A surface rich in alanine and glycine poses a chemical problem for a binder: its side chains offer little to grip, and its backbone polar groups need partners if they are buried. The site considered here was such a surface, a largely helical patch with adjoining loops on a dinitrogenase iron-molybdenum cofactor biosynthesis protein from Synergistota.

The target had the sequence: MKIAIASEGQTLESPVAERFGRCPFFLIVEEEGTLLEAISNDATKASHGAGGMAVQTIAAHGVSALIAPRLGPNATMALKASGIRAFESSGQSCKEALEDFKKGSLKEIPLN

The starting binder, a 112-residue nanobody, had the sequence: EVQLVESGGGLVQAGGSLRLSCVASGIILSLSLNAWYRQPPGNERDWVATIVEDVTKEADSVKGRFTVSRDNAKNTLYLQMNSLEPEDTATYYCWDLMGNIWGQGTLVTVSS

In silico complex, binder last:
């Protein structure tokens, strides 16, 4: 199972991004915690539609879950369409967020 | 000028099969995430299946019975529906993420 984390930087020590659609990187991790890839998010410069573009990027990497801050309506719709479950995190490192995800401590974001 | 047109719906007995088509004009489906949704009578629109690049996912309720695919040369999205059940009765819509556009829908009725 692959997980995407919206990140301010390229390592698990980086903070979870403040915003999902315009975060600079996505960290692709295995459920056991191995960082597979840090990918640049091309949607950072989009004038609109950034949330949808960001979801398209992570969906193409075959992830099943997303750890991110609050989501906008376009991201929500696209995540539902991608079969990706979303879990809320902010104000902590990606490593801390991943540990909370593994413990089941993160709130799942409804995709209605 | 941008348009998605679904076809292939109809009345079918339980256990039967249908193939839905969604022909796009004014956009290129292969450059985007494409999805099928359905709206059962009196209910909200629910996600069914998604394709982005070569990655496909189907909702748990249809997994193993429905298959999403795309013919890039024909700019057409497909939904192959097998082992249909009365609960599959709905209007089926195709959606394109980058164009943020829905088709008009095609009605599928599954009789017992």
């Amino acid at each position: 199972m692959k997980i995407a984390i919206a990140s301010e930087g390229q390592t698990l020590e980086s903070p979870v991004a403040e915003r999902f659609g315009r975060c600079p990187f996505f960290l692709i991790v295995e459920e056991e915690g191995t960082l597979l890839e840090a990918i640049s998010n091309d949607a950072t410069k989009a004038s609109h539609g950034a949330g949808g573009m960001a979801v398209q990027t992570i969906a193409a990497h075959g992830v099943s879950a997303l750890i991110a801050p609050r989501l906008g309506p376009n991201a929500t719709m696209a995540l539902k369409a991608s079969g990706i479950r979303a879990f809320e995190s902010s104000g902590q490192s990606c490593k801390e967020a991943l540990e909370d995800f593994k413990k089941g401590s993160l709130k799942e974001i409804p995709l209605n | 000028e941008v348009q998605l047109v679904e076809s292939g719906g109809g009345l079918v007995q339980a256990g039967g099969s249908l193939r839905l088509s969604c022909v796009a004009s004014g956009i290129i489906l292969s450059l985007s995430l494409n999805a099928w949704y359905r709206q059962p009578p009196g209910n909200e629109r629910d996600w069914v299946a998604t394709i982005v690049e070569d990655v496909t996912k189907e909702a748990d309720s249809v997994k193993g019975r429905f298959t999403v695919s795309r013919d890039n040369a024909k700019n057409t999205l497909y939904l192959q529906m097998n082992s249909l059940e009365p609960e599959d009765t709905a209007t089926y819509y195709c959606w394109d993420l980058m164009g943020n556009i829905w088709g008009q829908g095609t009605l599928v009725t599954v009789s017992s």

All structures and changes in binding described here were computed, and none was measured. Residues are numbered sequentially along each chain, without an antibody numbering scheme. Every substitution was made in the binder, and each mutant was compared with the parent sequence, meaning the best design up to that point.

Leu97→Arg, in CDR3, was likely a setback. The leucine had rested against Gly52 and Ala78 of the target, whereas the mutant could not be placed reliably. A long, charged side chain was presumably a poor match for this small nonpolar patch, which offered no compensating charge.

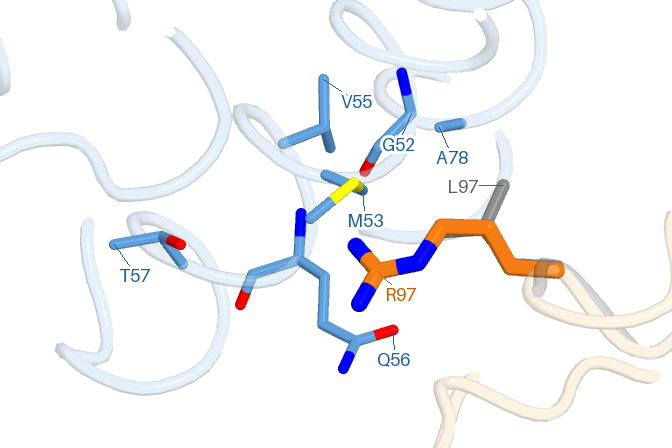
Leu97→Arg overlaid on the parent pose, with the old side chain in gray, the new one in orange, and target residues, including Gly52, Gln56 and Ala78, in blue. Here and below, any dashes link polar atoms that lie close in one sampled model; the text follows the consensus of the predictions, so the two can differ.

Consider Leu97→Ile at the same position. Relative to the parent sequence, predicted affinity was lowered, and no dependable pose emerged. Isoleucine is as large and as nonpolar as leucine but branches nearer the backbone, so the fit against the target's Gly52 and Ala78 appeared to depend on shape as well as hydrophobicity.

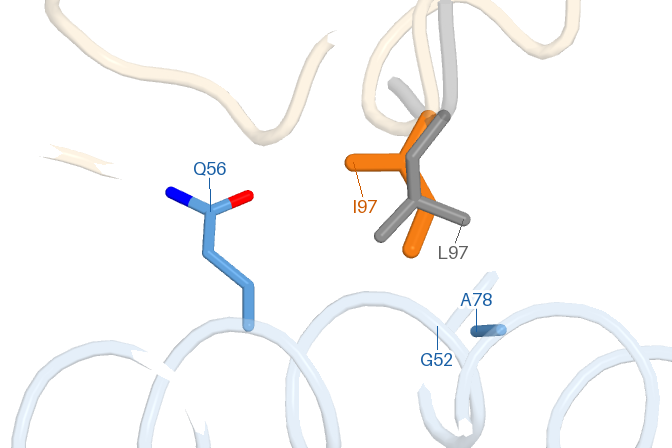
Leu97→Ile beside target residues Gly52, Gln56 and Ala78.

The Lys57→Gly mutant, altered in CDR2, was predicted to bind the target worse. Lysine had donated a hydrogen bond to the backbone of the target's Val63, in a loop. Glycine has no side chain to reach that far, and the loss of this tether may explain why the binder's position became uncertain.

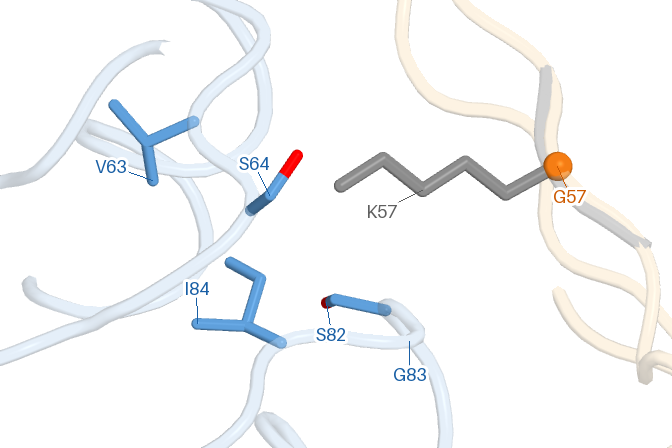
Lys57→Gly overlaid on the parent pose near target residues Val63, Ser64 and Gly83.

With Asp54→Ser, also in CDR2, the binder was a stronger predicted hit than its parent. Neither residue touched the target consistently, so the contacts did not explain the gain. Removing a negative charge or altering the loop's preferred shape might have contributed. Ser54 was carried forward.

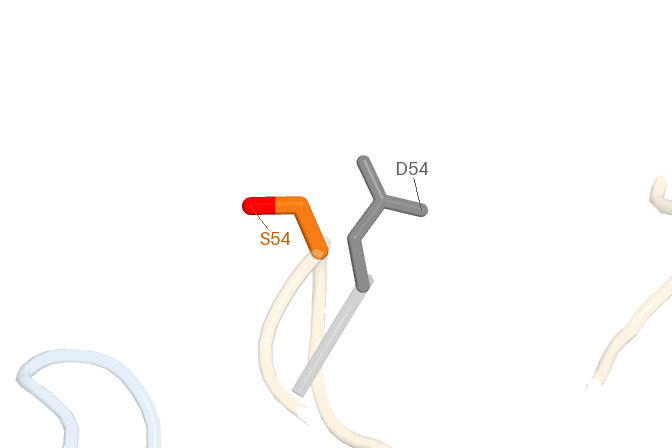
Asp54→Ser, with no target residue close enough to be drawn.

On substitution of Met98→Gln in CDR3, computed binding improved. Methionine had lain against the target's Met53 and Gln56. Glutamine, similar in length but tipped with an amide, formed a hydrogen bond to Gln56 instead, while the backbone of the binder's Leu33 lost its own bond to that residue. A polar side chain apparently suited this position well enough to cover the loss, and Gln98 joined Ser54 in the parent sequence.

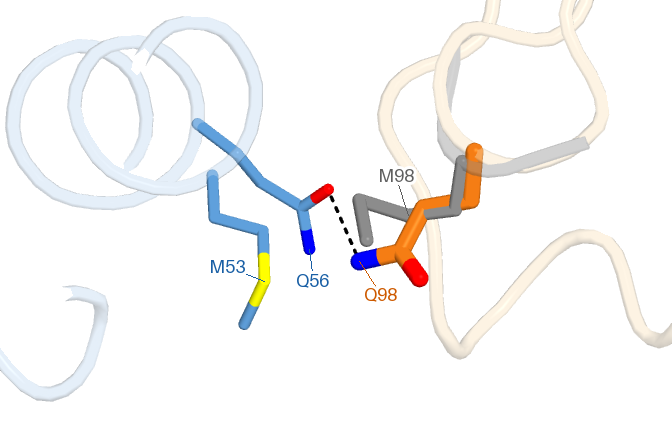
Met98→Gln beside target residues Met53 and Gln56.

Ser32→Asp, in CDR1, was likely a severe setback. Serine had only grazed the target's Gln56, yet the mutant had no well-defined pose. A larger, charged group may have been difficult to accommodate next to Leu31, whose backbone bonded to Gln56 in the starting design.

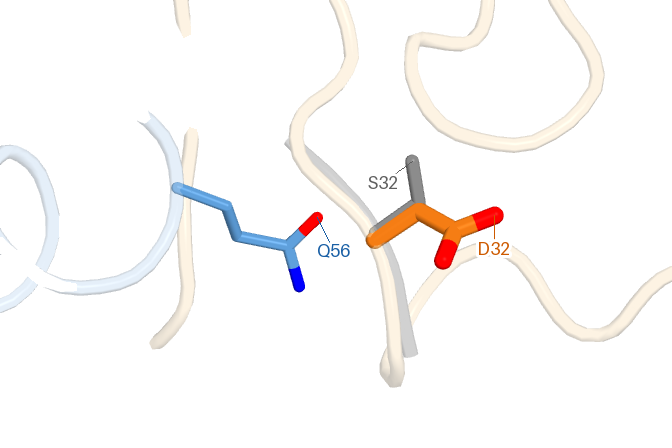
Ser32→Asp near the target's Gln56.

Consider next Trp95→Thr, in CDR3. Predicted affinity fell far below that of the parent sequence. The broad indole ring had covered the target's Met77 and Ala81, and without it the binder could not be positioned with confidence. Threonine was probably too small to span that nonpolar surface.

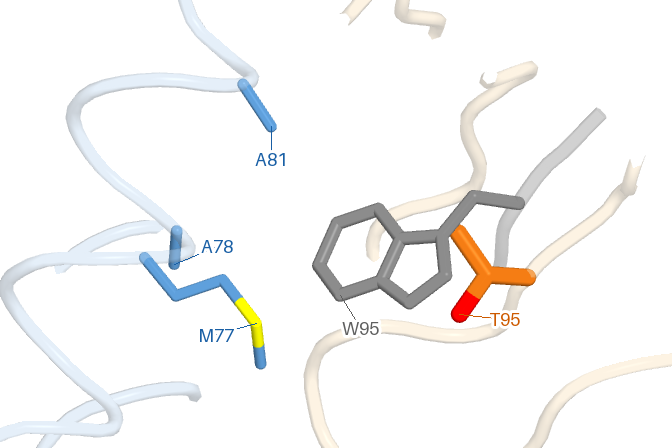
Trp95→Thr opposite target residues Met77, Ala78 and Ala81.

The Lys57→Leu mutant was expected to bind less well than the parent. The hydrogen bond to the target's Val63 backbone disappeared, and the binder took up a different pose, with leucine against the target's Gln56. Neither glycine nor leucine has a side-chain donor, which suggested that lysine's amino group helped to fix the binder's orientation.

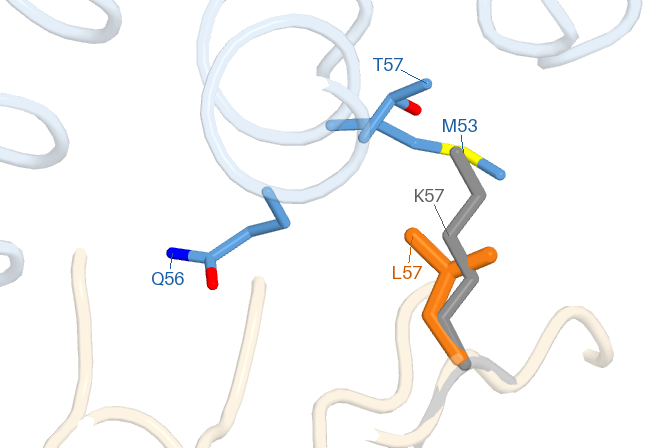
Lys57→Leu near target residues Met53, Gln56 and Thr57, with the parent binder overlaid on the new pose.

With Asn34→Gln, in CDR1, the binder was predicted to be comparable to its parent. Neither amide made a lasting contact with the target. Elsewhere, the binder's Lys57 gained a hydrogen bond and packing with the target's Ser64, but these brought no evident advantage. Asn34 was retained.

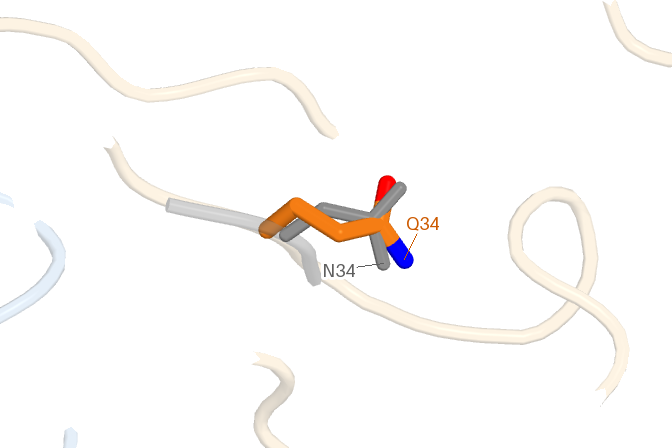
Asn34→Gln, with no target residue within drawing distance.

On substitution of Ala35→Asn, the next position in CDR1, computed binding deteriorated sharply. The alanine methyl group had been in light contact with the target's Ala81, and the mutant yielded no reliable pose. There was probably too little room for an amide, which would also have needed hydrogen-bonding partners once buried.

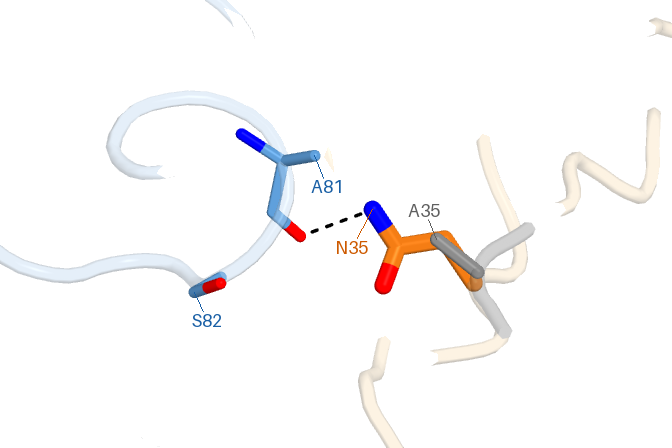
Ala35→Asn beside target residues Ala81 and Ser82.

Val52→Ile, in CDR2, was likely a major setback. Valine had packed against the target's Ala59 and Ala60. Isoleucine kept those contacts and also reached Gln56, but the binder's Glu53 and Val55 both lost touch with Ala60. The extra carbon seemed to prop the rest of the loop away from the helix.

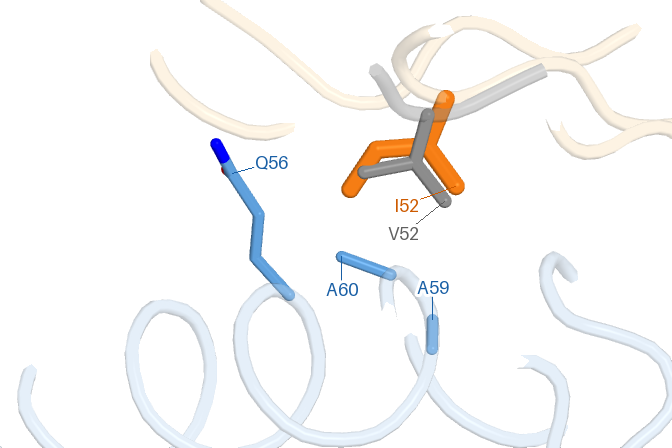
Val52→Ile against target residues Gln56, Ala59 and Ala60.

Consider Trp95→Val. Modelled affinity was greatly lowered, and no trustworthy pose replaced the one in which tryptophan covered the target's Met77 and Ala81. Valine resembles threonine in shape but has no hydroxyl group. Their similar outcomes pointed to the loss of the large ring, more than to polarity, as the cause.

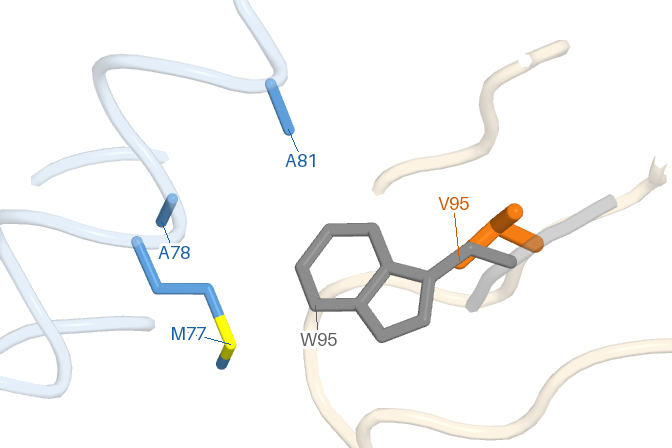
Trp95→Val opposite target residues Met77, Ala78 and Ala81.

The Thr50→Phe mutant, altered in CDR2, was predicted to bind far worse. Threonine had hydrogen-bonded to the backbone of the target's Ala81 and packed against Ser82. Phenylalanine removed the hydroxyl and added a bulky ring, either of which could have accounted for the unsettled pose.

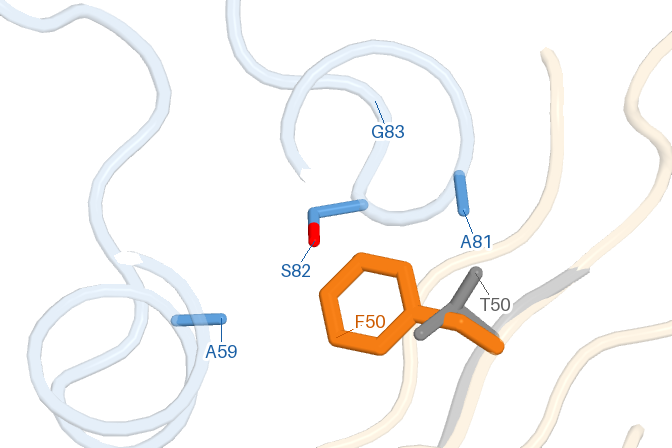
Thr50→Phe overlaid on the parent pose near target residues Ala59, Ala81, Ser82 and Gly83.

With Thr50→Ile, the binder was a much weaker predicted hit than its parent, again without a convincing pose. Isoleucine keeps threonine's branching but is larger and cannot make its hydrogen bond to the target's Ala81. This mutant therefore could not distinguish crowding from the loss of that bond.

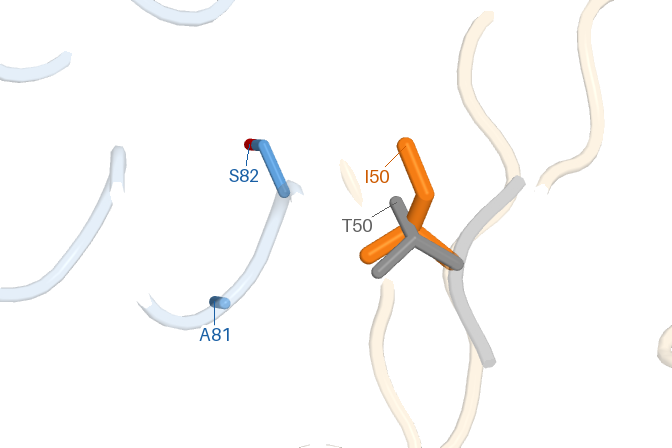
Thr50→Ile beside target residues Ala81 and Ser82.

When Leu97→Ile was tested in the parent now carrying Ser54 and Gln98, computed binding deteriorated. This time a pose was obtained, and isoleucine touched the target's Gly52 and Ala78 just as leucine had. The contacts thus did not explain the decline, although a subtler difference in fit remained plausible.

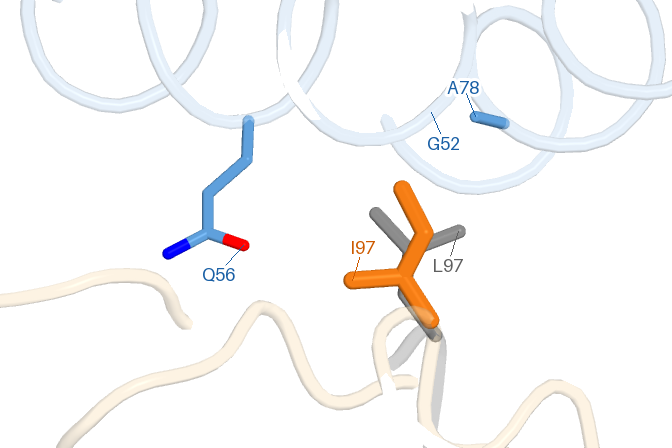
Leu97→Ile in the updated parent, beside target residues Gly52, Gln56 and Ala78.

Thr50→Gly was likely a large improvement. Glycine gave up threonine's hydrogen bond to the target's Ala81 and its packing on Ser82, and only brushed Ala81. However, the binder's Leu33 now settled against both residues, and its Ala35 against Ala81. In the framework, Tyr37 lost its hydrogen bond and packing with Ala81, and Trp47 lost contact with Ser82.

Removing the side chain apparently let the end of the target helix seat more closely against CDR1. Since the threonine hydrogen bond proved dispensable, bulk became the likelier explanation for the phenylalanine and isoleucine results. Gly50 was carried forward.

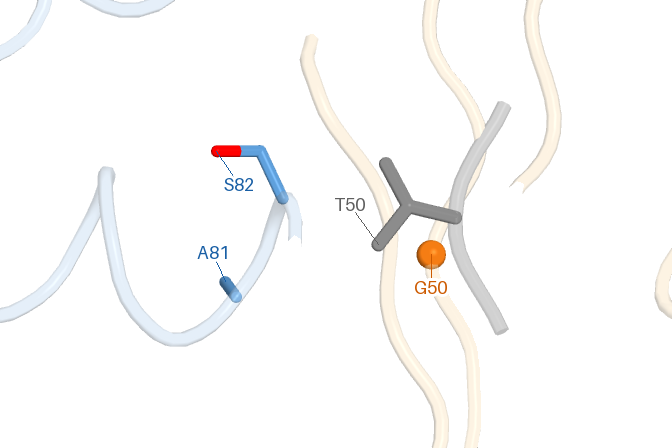
Thr50→Gly beside target residues Ala81 and Ser82.

Consider Glu53→Phe, in CDR2. Relative to the new parent sequence, predicted affinity was markedly lowered. Both side chains packed on the target's Ala60, and the binder's Tyr37 regained contact with Ala81. However, the binder's Val55 and Lys57 parted from the target's Gly62 and Gly83, respectively, and Gln98 lost its hydrogen bond to Gln56. The rigid ring may have shifted the binder at the expense of these more distant contacts.

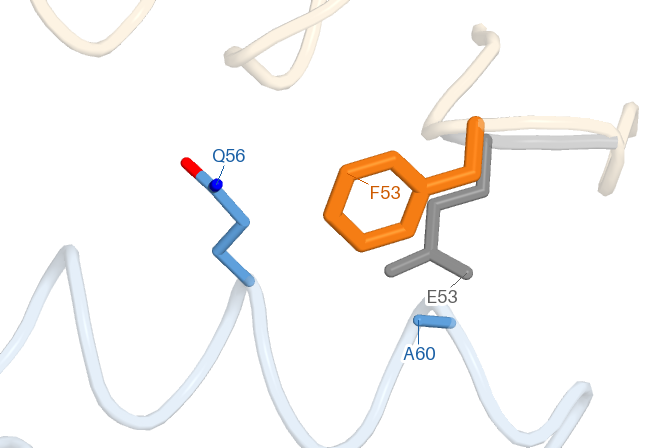
Glu53→Phe near target residues Gln56 and Ala60.

The Ser32→Asn mutant was expected to bind the target worse. Like serine, asparagine made only a glancing contact with the target's Gln56. The neighboring Leu33 recovered its backbone hydrogen bond to Gln56 and packed against that residue and Ala78, but the binder's Gln98 lost its bond to Gln56. Together with the aspartate result, this suggested that added size was unwelcome at position 32 and that negative charge compounded the difficulty.

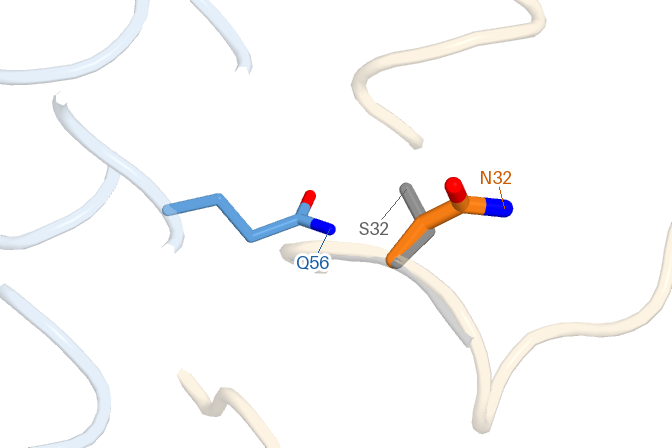
Ser32→Asn near the target's Gln56.

With Gln98→Tyr, the binder was a far weaker predicted hit than its parent. Glutamine had hydrogen-bonded to the target's Gln56, whereas tyrosine made no persistent contact. Methionine and glutamine, both flexible, had each reached the target from here, and the stiff aromatic side chain presumably could not do the same.

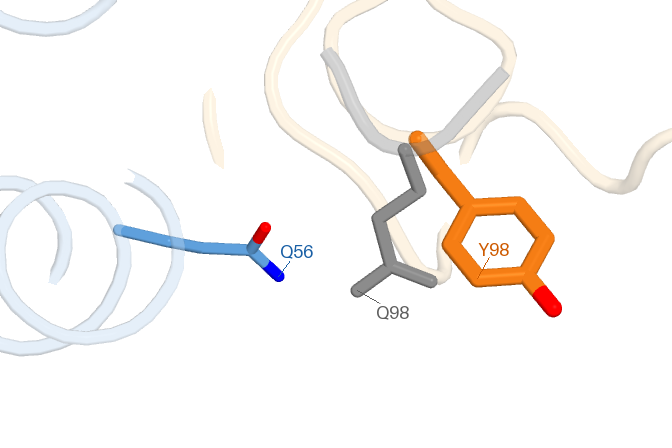
Gln98→Tyr near the target's Gln56.

The best design overall combined Asp54→Ser, Met98→Gln and Thr50→Gly. It was predicted to bind far better than the starting nanobody, and its interface was modelled with confidence.

Its sequence was: EVQLVESGGGLVQAGGSLRLSCVASGIILSLSLNAWYRQPPGNERDWVAGIVESVTKEADSVKGRFTVSRDNAKNTLYLQMNSLEPEDTATYYCWDLQGNIWGQGTLVTVSS

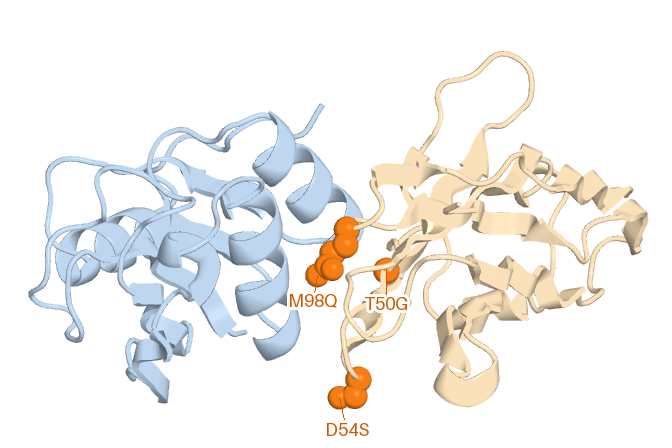
The final complex, with the target in pale blue, the binder in pale orange, and the side chains that differ from the start as orange spheres.

The predictions favored a binder that fitted closely around the target's Ala81, with Leu33, Ala35 and Trp47 packed against it and glycine at position 50 leaving room. The other nonpolar patches called for side chains of particular shapes: a broad tryptophan at 95 over the target's Met77 and Ala81, leucine at 97 over Gly52 and Ala78, and a compact valine at 52 against Ala59 and Ala60, flanked by Glu53 and Val55. The favored polar contacts ran from the binder's Gln98 and Leu31 backbone to the target's Gln56, from Trp47 to the Ala81 backbone, and from the long Lys57 side chain to the Val63 backbone. Serine was preferred to aspartate at position 54, for reasons the contacts did not reveal.

The predictions disfavored added bulk at binder positions 32, 35, 50 and 52, aromatic rings at 53 and 98, small residues at 95, arginine or isoleucine at 97, and loss of the donor at 57. On this surface of small residues, the largest predicted gain came from removing a side chain, which appeared to let its neighbors fit more closely.